# Designing a minibinder against Methylobacterium ComJ

The binder covered a patch of competence protein J (ComJ) from Methylobacterium where several strands meet their neighbouring loops, a surface mixing hydrophobic, polar and charged side chains. The binder itself was an 83-residue protein built from strands and helices.

Target sequence: MLITEFNVTVTHAQVVVFERPPKAYEWTDDHVAQGFLFSPGDVSFGVPDHDGVCRIQIYSNEKFVLDDLCLWAVQIPFEVRGDFIDVGTVSETRKVHIDRDNYNLTFSAYDGLGIDGDCTFLLKLFFSNDTNPSFAIIKNGIGVTTDRVLRVDADEMS

Starting binder: GEVFLQSLPDGFLAVWVRDDDGNLAAVAFDPREARNYRSLRDYAREVARRLAREYRRKHGRELPEELAEEAERLLYEELERRR

This is the structural model for those sequences.
Amino acid sequence: MLITEFNVTVTHAQVVVFERPPKAYEWTDDHVAQGFLFSPGDVSFGVPDHDGVCRIQIYSNEKFVLDDLCLWAVQIPFEVRGDFIDVGTVSETRKVHIDRDNYNLTFSAYDGLGIDGDCTFLLKLFFSNDTNPSFAIIKNGIGVTTDRVLRVDADEMS
Amino acid sequence: GEVFLQSLPDGFLAVWVRDDDGNLAAVAFDPREARNYRSLRDYAREVARRLAREYRRKHGRELPEELAEEAERLLYEELERRR
């Protein structure tokens, strides 16, 4: 079920989803290649080669289904413990209510052509309830240049 | 409230603040720009001031002084670590 959507200006090549503040982590080449930097309660998804407007759509109670229009997609485990999460970029975030549960969180990118606001990409976030969530590369593309998950952890800065 | 740093895929950093009511603000900064300042502390202070202005812009109130001070301290420590 689509629960909200909004346009966001992507700067610095990422979209963030967090409930708990990230520790000061470093993006390594492996994180860039797999398209995400994960820690419990905090994930950044790469949106490479783009400074511009994207449409974000957030779905809950719905499984991600891969189709031929998907440009790239990754899945990570994400636990919601509170009433709200923050989704967005450094310049703008939205509070979104997601029910408390364990999820497979799938980030998937689509061509934004035809979406109001001159969107380069349509970015979909699927929160699918799962008792055994997992990491996966679902589809390679410009945002994910490896066919397997390389890092499920993060190094603290310095 | 809390302050935290985040690395960005392009080599910039972001400093975030979240108050006790959950109000968020952040600014991105280039740690290499520190070379254009008289000291790392001066650059940390400038970035902390940018964060306070962004918080005020988004939320219509002053960033609590303790969070502003924590931001400057955290920024200085990270810049020093990178020297």

All structures and outcomes here were computed, and none was checked by experiment. Each trial mutated the best binder so far, called the reference, and was compared with it.

## Trial 1: Q6H

The predicted grip of the Q6H variant on the target loosened. In the binder's first strand, Gln6 had hydrogen-bonded to target Gln14 and Ser44, whereas the histidine variant could not be placed reliably. A flexible amide can donate and accept hydrogen bonds at once, and a rigid imidazole probably could not reach both partners in the same way.

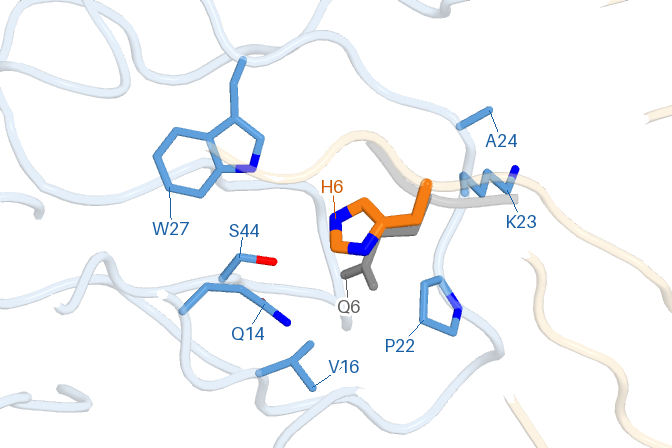
Q6H, with the old side chain in gray, the new one in orange and target residues, including Gln14 and Ser44, in blue. Each close-up shows one of several predicted models, with close polar atoms joined by dashes; some don't hold up in repeat predictions, and the text doesn't count them.

## Trial 2: E2D, F12L

With E2D and F12L, the binder was predicted to grip far worse. Binder Glu2, in a loop, had only grazed target Pro21, while Phe12 in the second strand had rested against target His12. No dependable binding pose emerged. Losing an aromatic partner for the histidine was a plausible cause, but the two mutations were not separated.

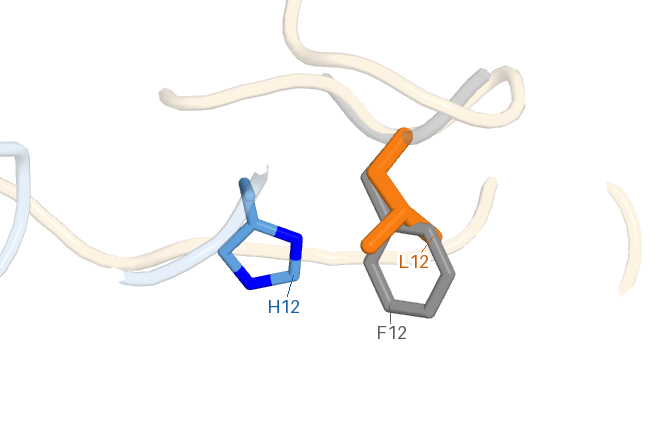
F12L beside target His12, with the variant laid onto the earlier design's pose.

## Trial 3: L5E, S7R, E54S, K58R

Combining L5E, S7R, E54S and K58R gave a far looser predicted binder than the reference, with no credible pose. In the first strand, binder Ser7 had hydrogen-bonded to the backbone of target Tyr25 and Trp27, and Leu5 had brushed target residues 22 to 24 and Met157. In the second helix, Glu54 had grazed target Ser91 and Lys58 had bonded to its backbone. A long arginine could hardly copy serine's short-range bonding, although any of the four mutations might have contributed.

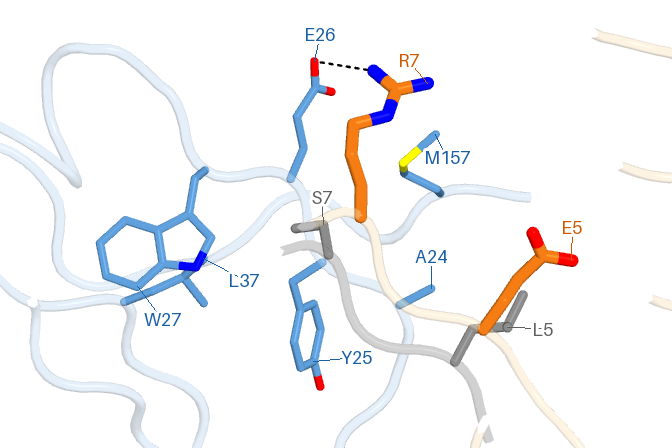
S7R and L5E near target Ala24, Tyr25, Trp27 and Met157.

## Trial 4: G22N, E78V

The modelled grip tightened with G22N and E78V. In the binder's third strand, Gly22 had made only slight contact with target Lys95, but Asn22 formed a hydrogen bond to it through its own backbone. Position 78, in the third helix, skimmed target Met157 both before and after. The new bond was the most visible explanation, though neither mutation was tested alone. Both were carried forward in the new reference.

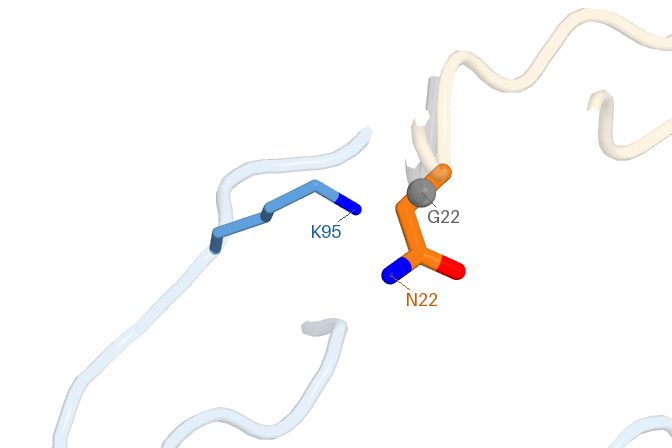
G22N next to target Lys95.

## Trial 5: A26W, A28G, K58R, R81L

With A26W, A28G, K58R and R81L, the computed grip was far worse, and the binder's position became uncertain. Its third-strand Ala26 and Ala28 had sat against target Val90 and His12, respectively. Helical Lys58 had bonded to the backbone of target Ser91, and Arg81 had leaned on target Ser158. Tryptophan may have overfilled an alanine-sized space, while glycine removed a methyl contact and tends to destabilize strands. The individual effects remained unknown.

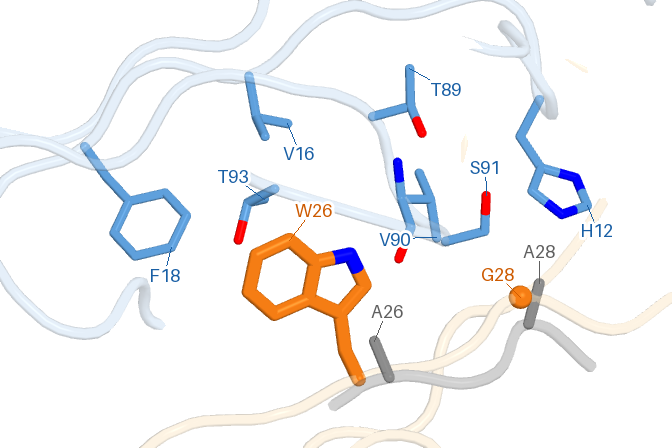
A26W and A28G among target residues including His12, Phe18 and Val90.

## Trial 6: L24H

L24H produced a far looser binder in the prediction. Leu24, in the binder's third strand, had lain against target Phe18 and Asp86. Histidine instead touched and hydrogen-bonded to target Thr93. Elsewhere, binder Asn22 gained packing against target Lys95, but binder Ser7 lost its backbone bond to target Trp27. The new polar contact apparently could not repay the loss of hydrophobic cover over Phe18.

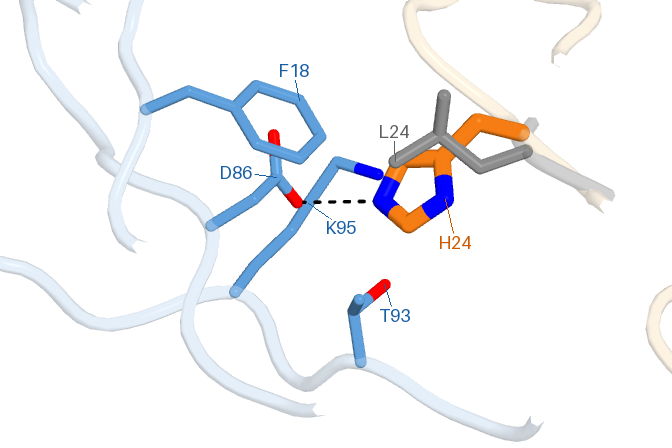
L24H with target Phe18, Asp86, Thr93 and Lys95.

## Trial 7: F4E

The expected grip of the F4E variant loosened sharply. Phe4, in the binder's first strand, had covered target Pro21 and Pro22, and glutamate kept only Pro21. Binder Trp16 picked up contacts with both prolines and target Val16, without rescuing the design. Proline rings stack well on aromatic faces, so a carboxylate was probably a poor substitute here.

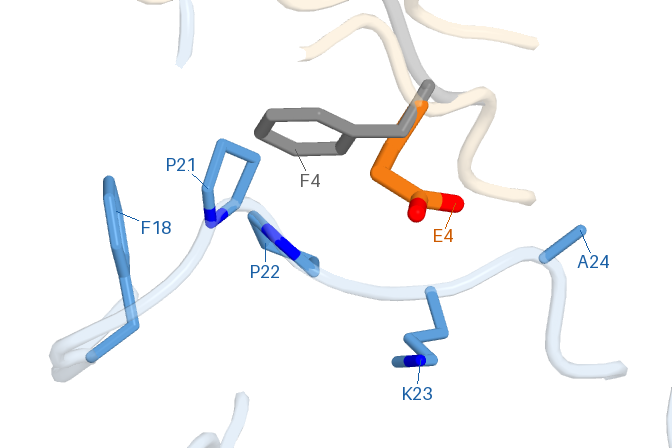
F4E near target Phe18, Pro21 and Pro22.

## Trial 8: E2R, L8F, D10I, R18Y

With E2R, L8F, D10I and R18Y, the binder was predicted to hold the target far worse, and no trustworthy pose was found. In the reference, binder Glu2 had touched target Pro21, and first-strand Leu8 had nestled against target His12, Gln14 and Val90. The binder's loop residue Asp10 had hydrogen-bonded to that histidine, and second-strand Arg18 had formed a salt bridge with target Asp86. Isoleucine and tyrosine could not reproduce those charged interactions, and phenylalanine may have crowded the leucine's site, but no single cause could be assigned.

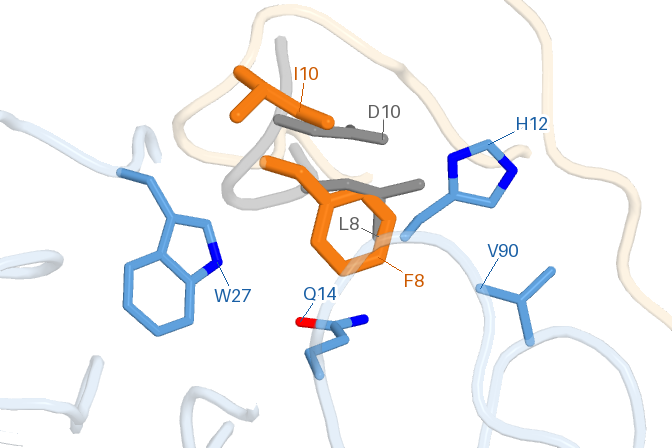
L8F and D10I near target His12, Gln14, Trp27 and Val90, with the variant laid onto the earlier design's pose.

## Trial 9: E54Y, R81Q

The pair E54Y and R81Q came out as a far looser predicted binder than the reference. In the binder's second helix, Glu54 had grazed target Ser91, while Tyr54 made no lasting contact, and nearby Lys58 lost its bond to the backbone of that serine. In the third helix, Gln81 touched target Ser158 as arginine had. Glu54 may have helped position Lys58, but these modest contact changes did not fully explain so large a drop.

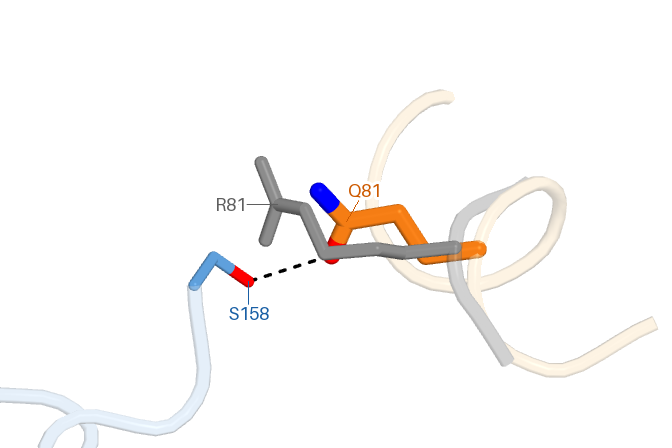
R81Q beside target Ser158.

## Trial 10: E2R

The predicted grip tightened with E2R alone. Glu2, in the binder's opening loop, had touched target Pro21, whereas arginine had no persistent target contact. Other binder residues adjusted: Phe4 gained target Phe18, Ser7 gained target Ala24, and Trp16 gained target Val16. Meanwhile, binder Ser7 and Leu13 lost target Met157, and binder Leu24 lost target Phe18.

The benefit therefore seemed indirect, perhaps from better seating or from adding positive charge near an acidic target. It also suggested that the other mutations had caused the drop in trial 8. E2R was kept in the reference.

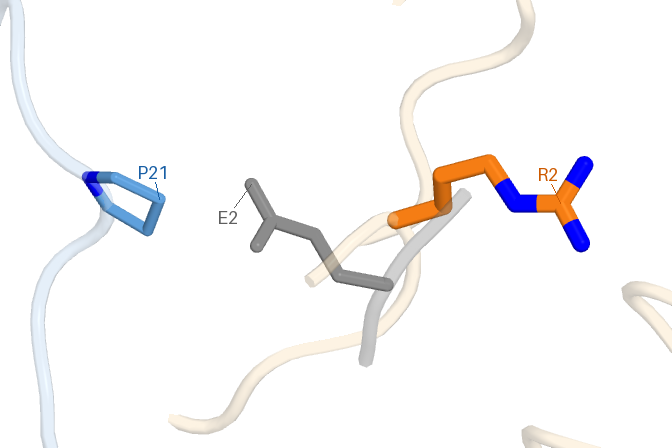
E2R near target Pro21.

## Trial 11: H59F, L74R, L75V, R82N

With H59F, L74R, L75V and R82N, the binder gripped better in the model. Position 59 in its second helix and positions 74 and 75 in its third had no sustained target contact before or after. Binder Arg82 had rested on target Met157, while Asn82 only brushed Met157 and Ser158. Binder Leu24 regained its contact with target Phe18. The helices may have supported the binding strands differently, but the contacts offered no clear explanation. All four mutations entered the reference.

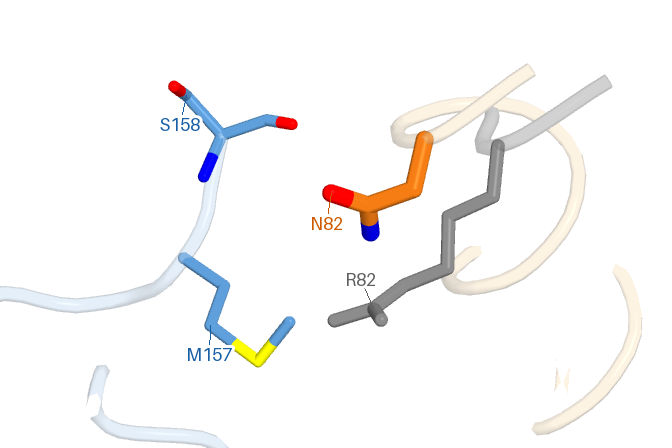
R82N near target Met157 and Ser158.

## Trial 12: L5Y, Q6T, P9V, N22K

Together, L5Y, Q6T, P9V and N22K gave a far looser computed binder that could not be positioned with confidence. Binder Leu5 had shared a backbone-to-backbone hydrogen bond with target Lys23, and Gln6 had bonded to target Gln14 and Ser44 while touching Pro22. The binder's loop residue Pro9 had fitted against target Ala13, Gln14 and Trp27, and its Asn22 had engaged target Lys95. Threonine likely lacked glutamine's reach, valine gave up proline's rigidity, and lysine brought a like charge toward Lys95. Any of these could have mattered.

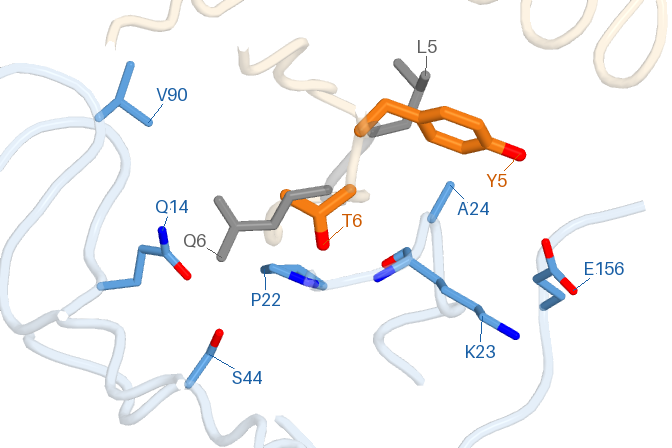
Q6T and L5Y near target Gln14, Pro22, Lys23 and Ser44, with the variant laid onto the earlier design's pose.

## Trial 13: L8I, P9Q, A26Q, A28Q

The modelled grip loosened greatly with L8I, P9Q, A26Q and A28Q. The original residues had together covered target His12, Ala13, Gln14, Trp27 and Val90, but the variant adopted a different pose.

Binder Ile8 now lay against target Phe135, Leu150 and Val152, and Gln9 bonded to the backbone of target Phe135 and Ile137. Binder Gln26 touched target Asp153, while Gln28 bonded to the backbone of target Leu150. Larger polar side chains probably no longer fitted the original site, and the new contacts did not compensate.

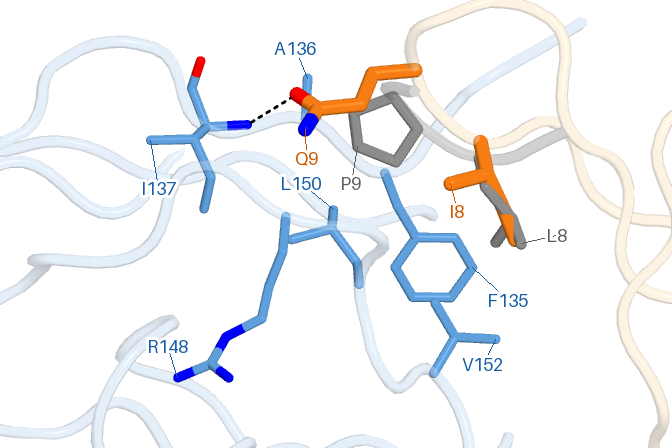
P9Q and L8I near target Phe135, Ile137, Leu150 and Val152, with the old binder laid onto the new pose.

## Trial 14: F4I

With F4I, the binder was expected to grip far worse. Its Phe4 had spanned target Phe18, Pro21 and Pro22, whereas isoleucine met target Pro22, Lys23 and Ala24 in a shifted pose. Binder Gln6 and Ser7 formed new backbone-directed bonds to target Lys23 and Tyr25, respectively. However, binder Leu5 lost its bond to target Lys23, and Gln6 lost its bond to target Gln14. Taken with F4E, this suggested that the site needed a broad aromatic ring, and that hydrophobicity alone was insufficient.

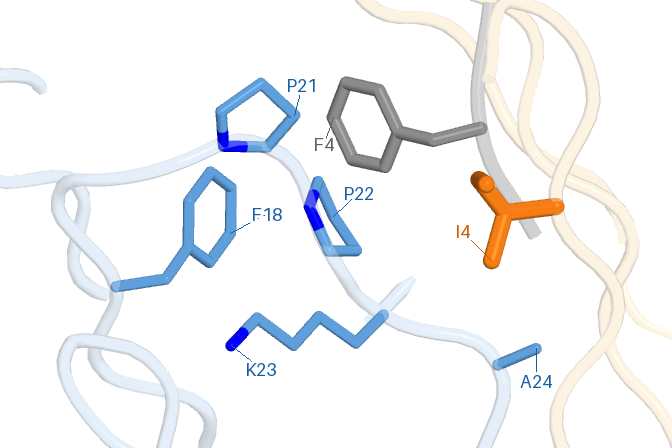
F4I with target Phe18 and residues Pro21 through Ala24.

## Trial 15: R18I

R18I made a far looser predicted binder than the reference. Arg18, in the binder's second strand, had formed a salt bridge with target Asp86 despite lying near the like charge of target Lys95. Isoleucine held no stable target contact. Binder Phe4, Leu5 and Ser7 also lost interactions with target Phe18, Lys23 and Ala24, respectively. The salt bridge apparently outweighed any repulsion and may have helped seat the whole sheet.

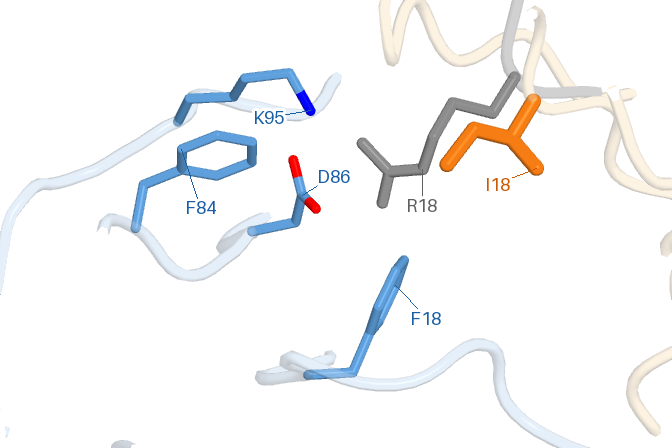
R18I near target Phe18, Asp86 and Lys95.

## Trial 16: L5P

The computed grip of the L5P variant loosened severely. Binder Leu5 had paired its backbone with that of target Lys23. Proline lost this bond and rested on target Ala24, which binder Ser7 stopped touching. Proline has no amide hydrogen and restricts backbone shape, so it probably disrupted the strand's alignment with the target loop.

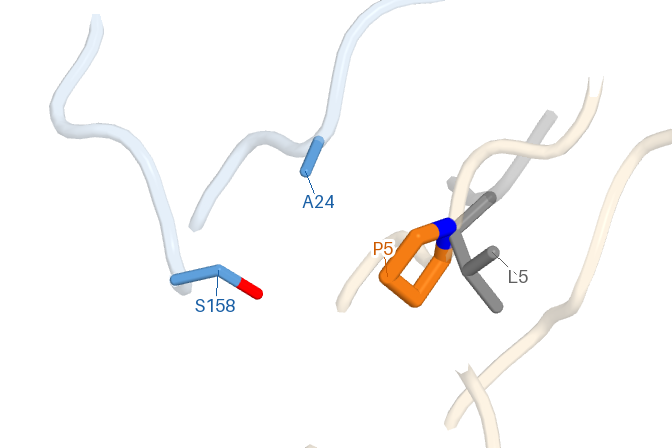
L5P near target Ala24 and Ser158.

## Trial 17: D10P, F12D, L13F, N22H

With D10P, F12D, L13F and N22H, the predicted grip was far worse. Binder Pro10 gave up the contacts Asp10 had made with target His12, although second-strand Asp12 now hydrogen-bonded to that histidine. Binder Phe13 pressed on target Ala24 and Met157, which leucine had only skimmed. Binder His22 still touched target Lys95 but lost the backbone bond.

In the binder's first strand, Ser7 gained a bond to target Gln14, but Leu5 lost target Lys23, and Gln6 lost target Pro22 and Ser44. The local gains seemed to come at the expense of this strand's fit, though no mutation was isolated.

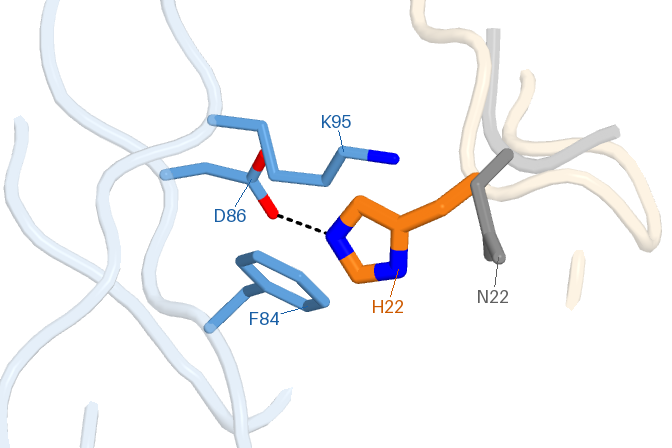
N22H near target Phe84, Asp86 and Lys95.

## The best design and what the target wants

The best design was the reference from trial 11, carrying E2R, G22N, H59F, L74R, L75V, E78V and R82N. It was predicted to bind far better than the starting design, with a confidently modelled interface.

Final binder: GRVFLQSLPDGFLAVWVRDDDNNLAAVAFDPREARNYRSLRDYAREVARRLAREYRRKFGRELPEELAEEAERRVYEVLERNR

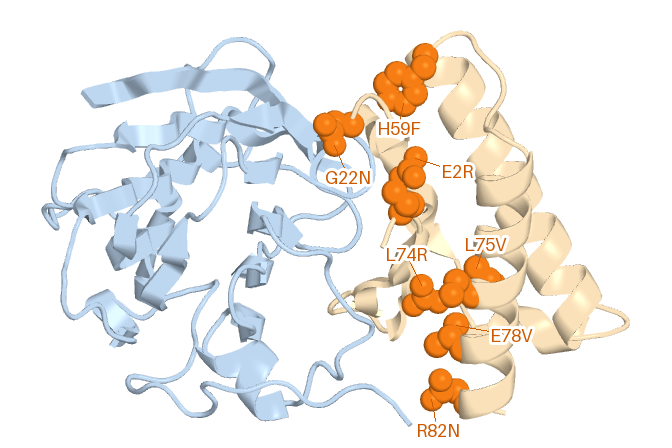
The final complex, with the target in pale blue, the binder in pale orange and side chains that differ from the start as orange spheres.

The predictions favored leaving the binder's strand contacts largely intact and making gains around their edges. Single mutations gave the clearest guidance. Binder position 4 favored an aromatic ring over target Phe18, Pro21 and Pro22, and position 5 a backbone able to pair with target Lys23. Position 6 favored glutamine's amide for target Gln14 and Ser44, position 18 a long positive side chain for target Asp86, and position 24 a hydrophobic one against target Phe18. At position 2, arginine was preferred to glutamate.

Other preferences rested on grouped mutations or modelled contacts alone. These included a small polar Ser7 by the backbone of target Tyr25 and Trp27, and Leu8, Pro9, Asp10 and Phe12 around target His12 and Gln14. They also included a broad Trp16 over target Val16, Phe18 and Val90, Asn22 by target Lys95, and small alanines at binder positions 26 and 28.

The predictions argued against proline within the first strand, polar or charged replacements for the hydrophobic anchors, removal of the salt bridge and, less certainly, bulk at the small positions. A new hydrogen bond was no bargain when it displaced the packing that held the binder in place.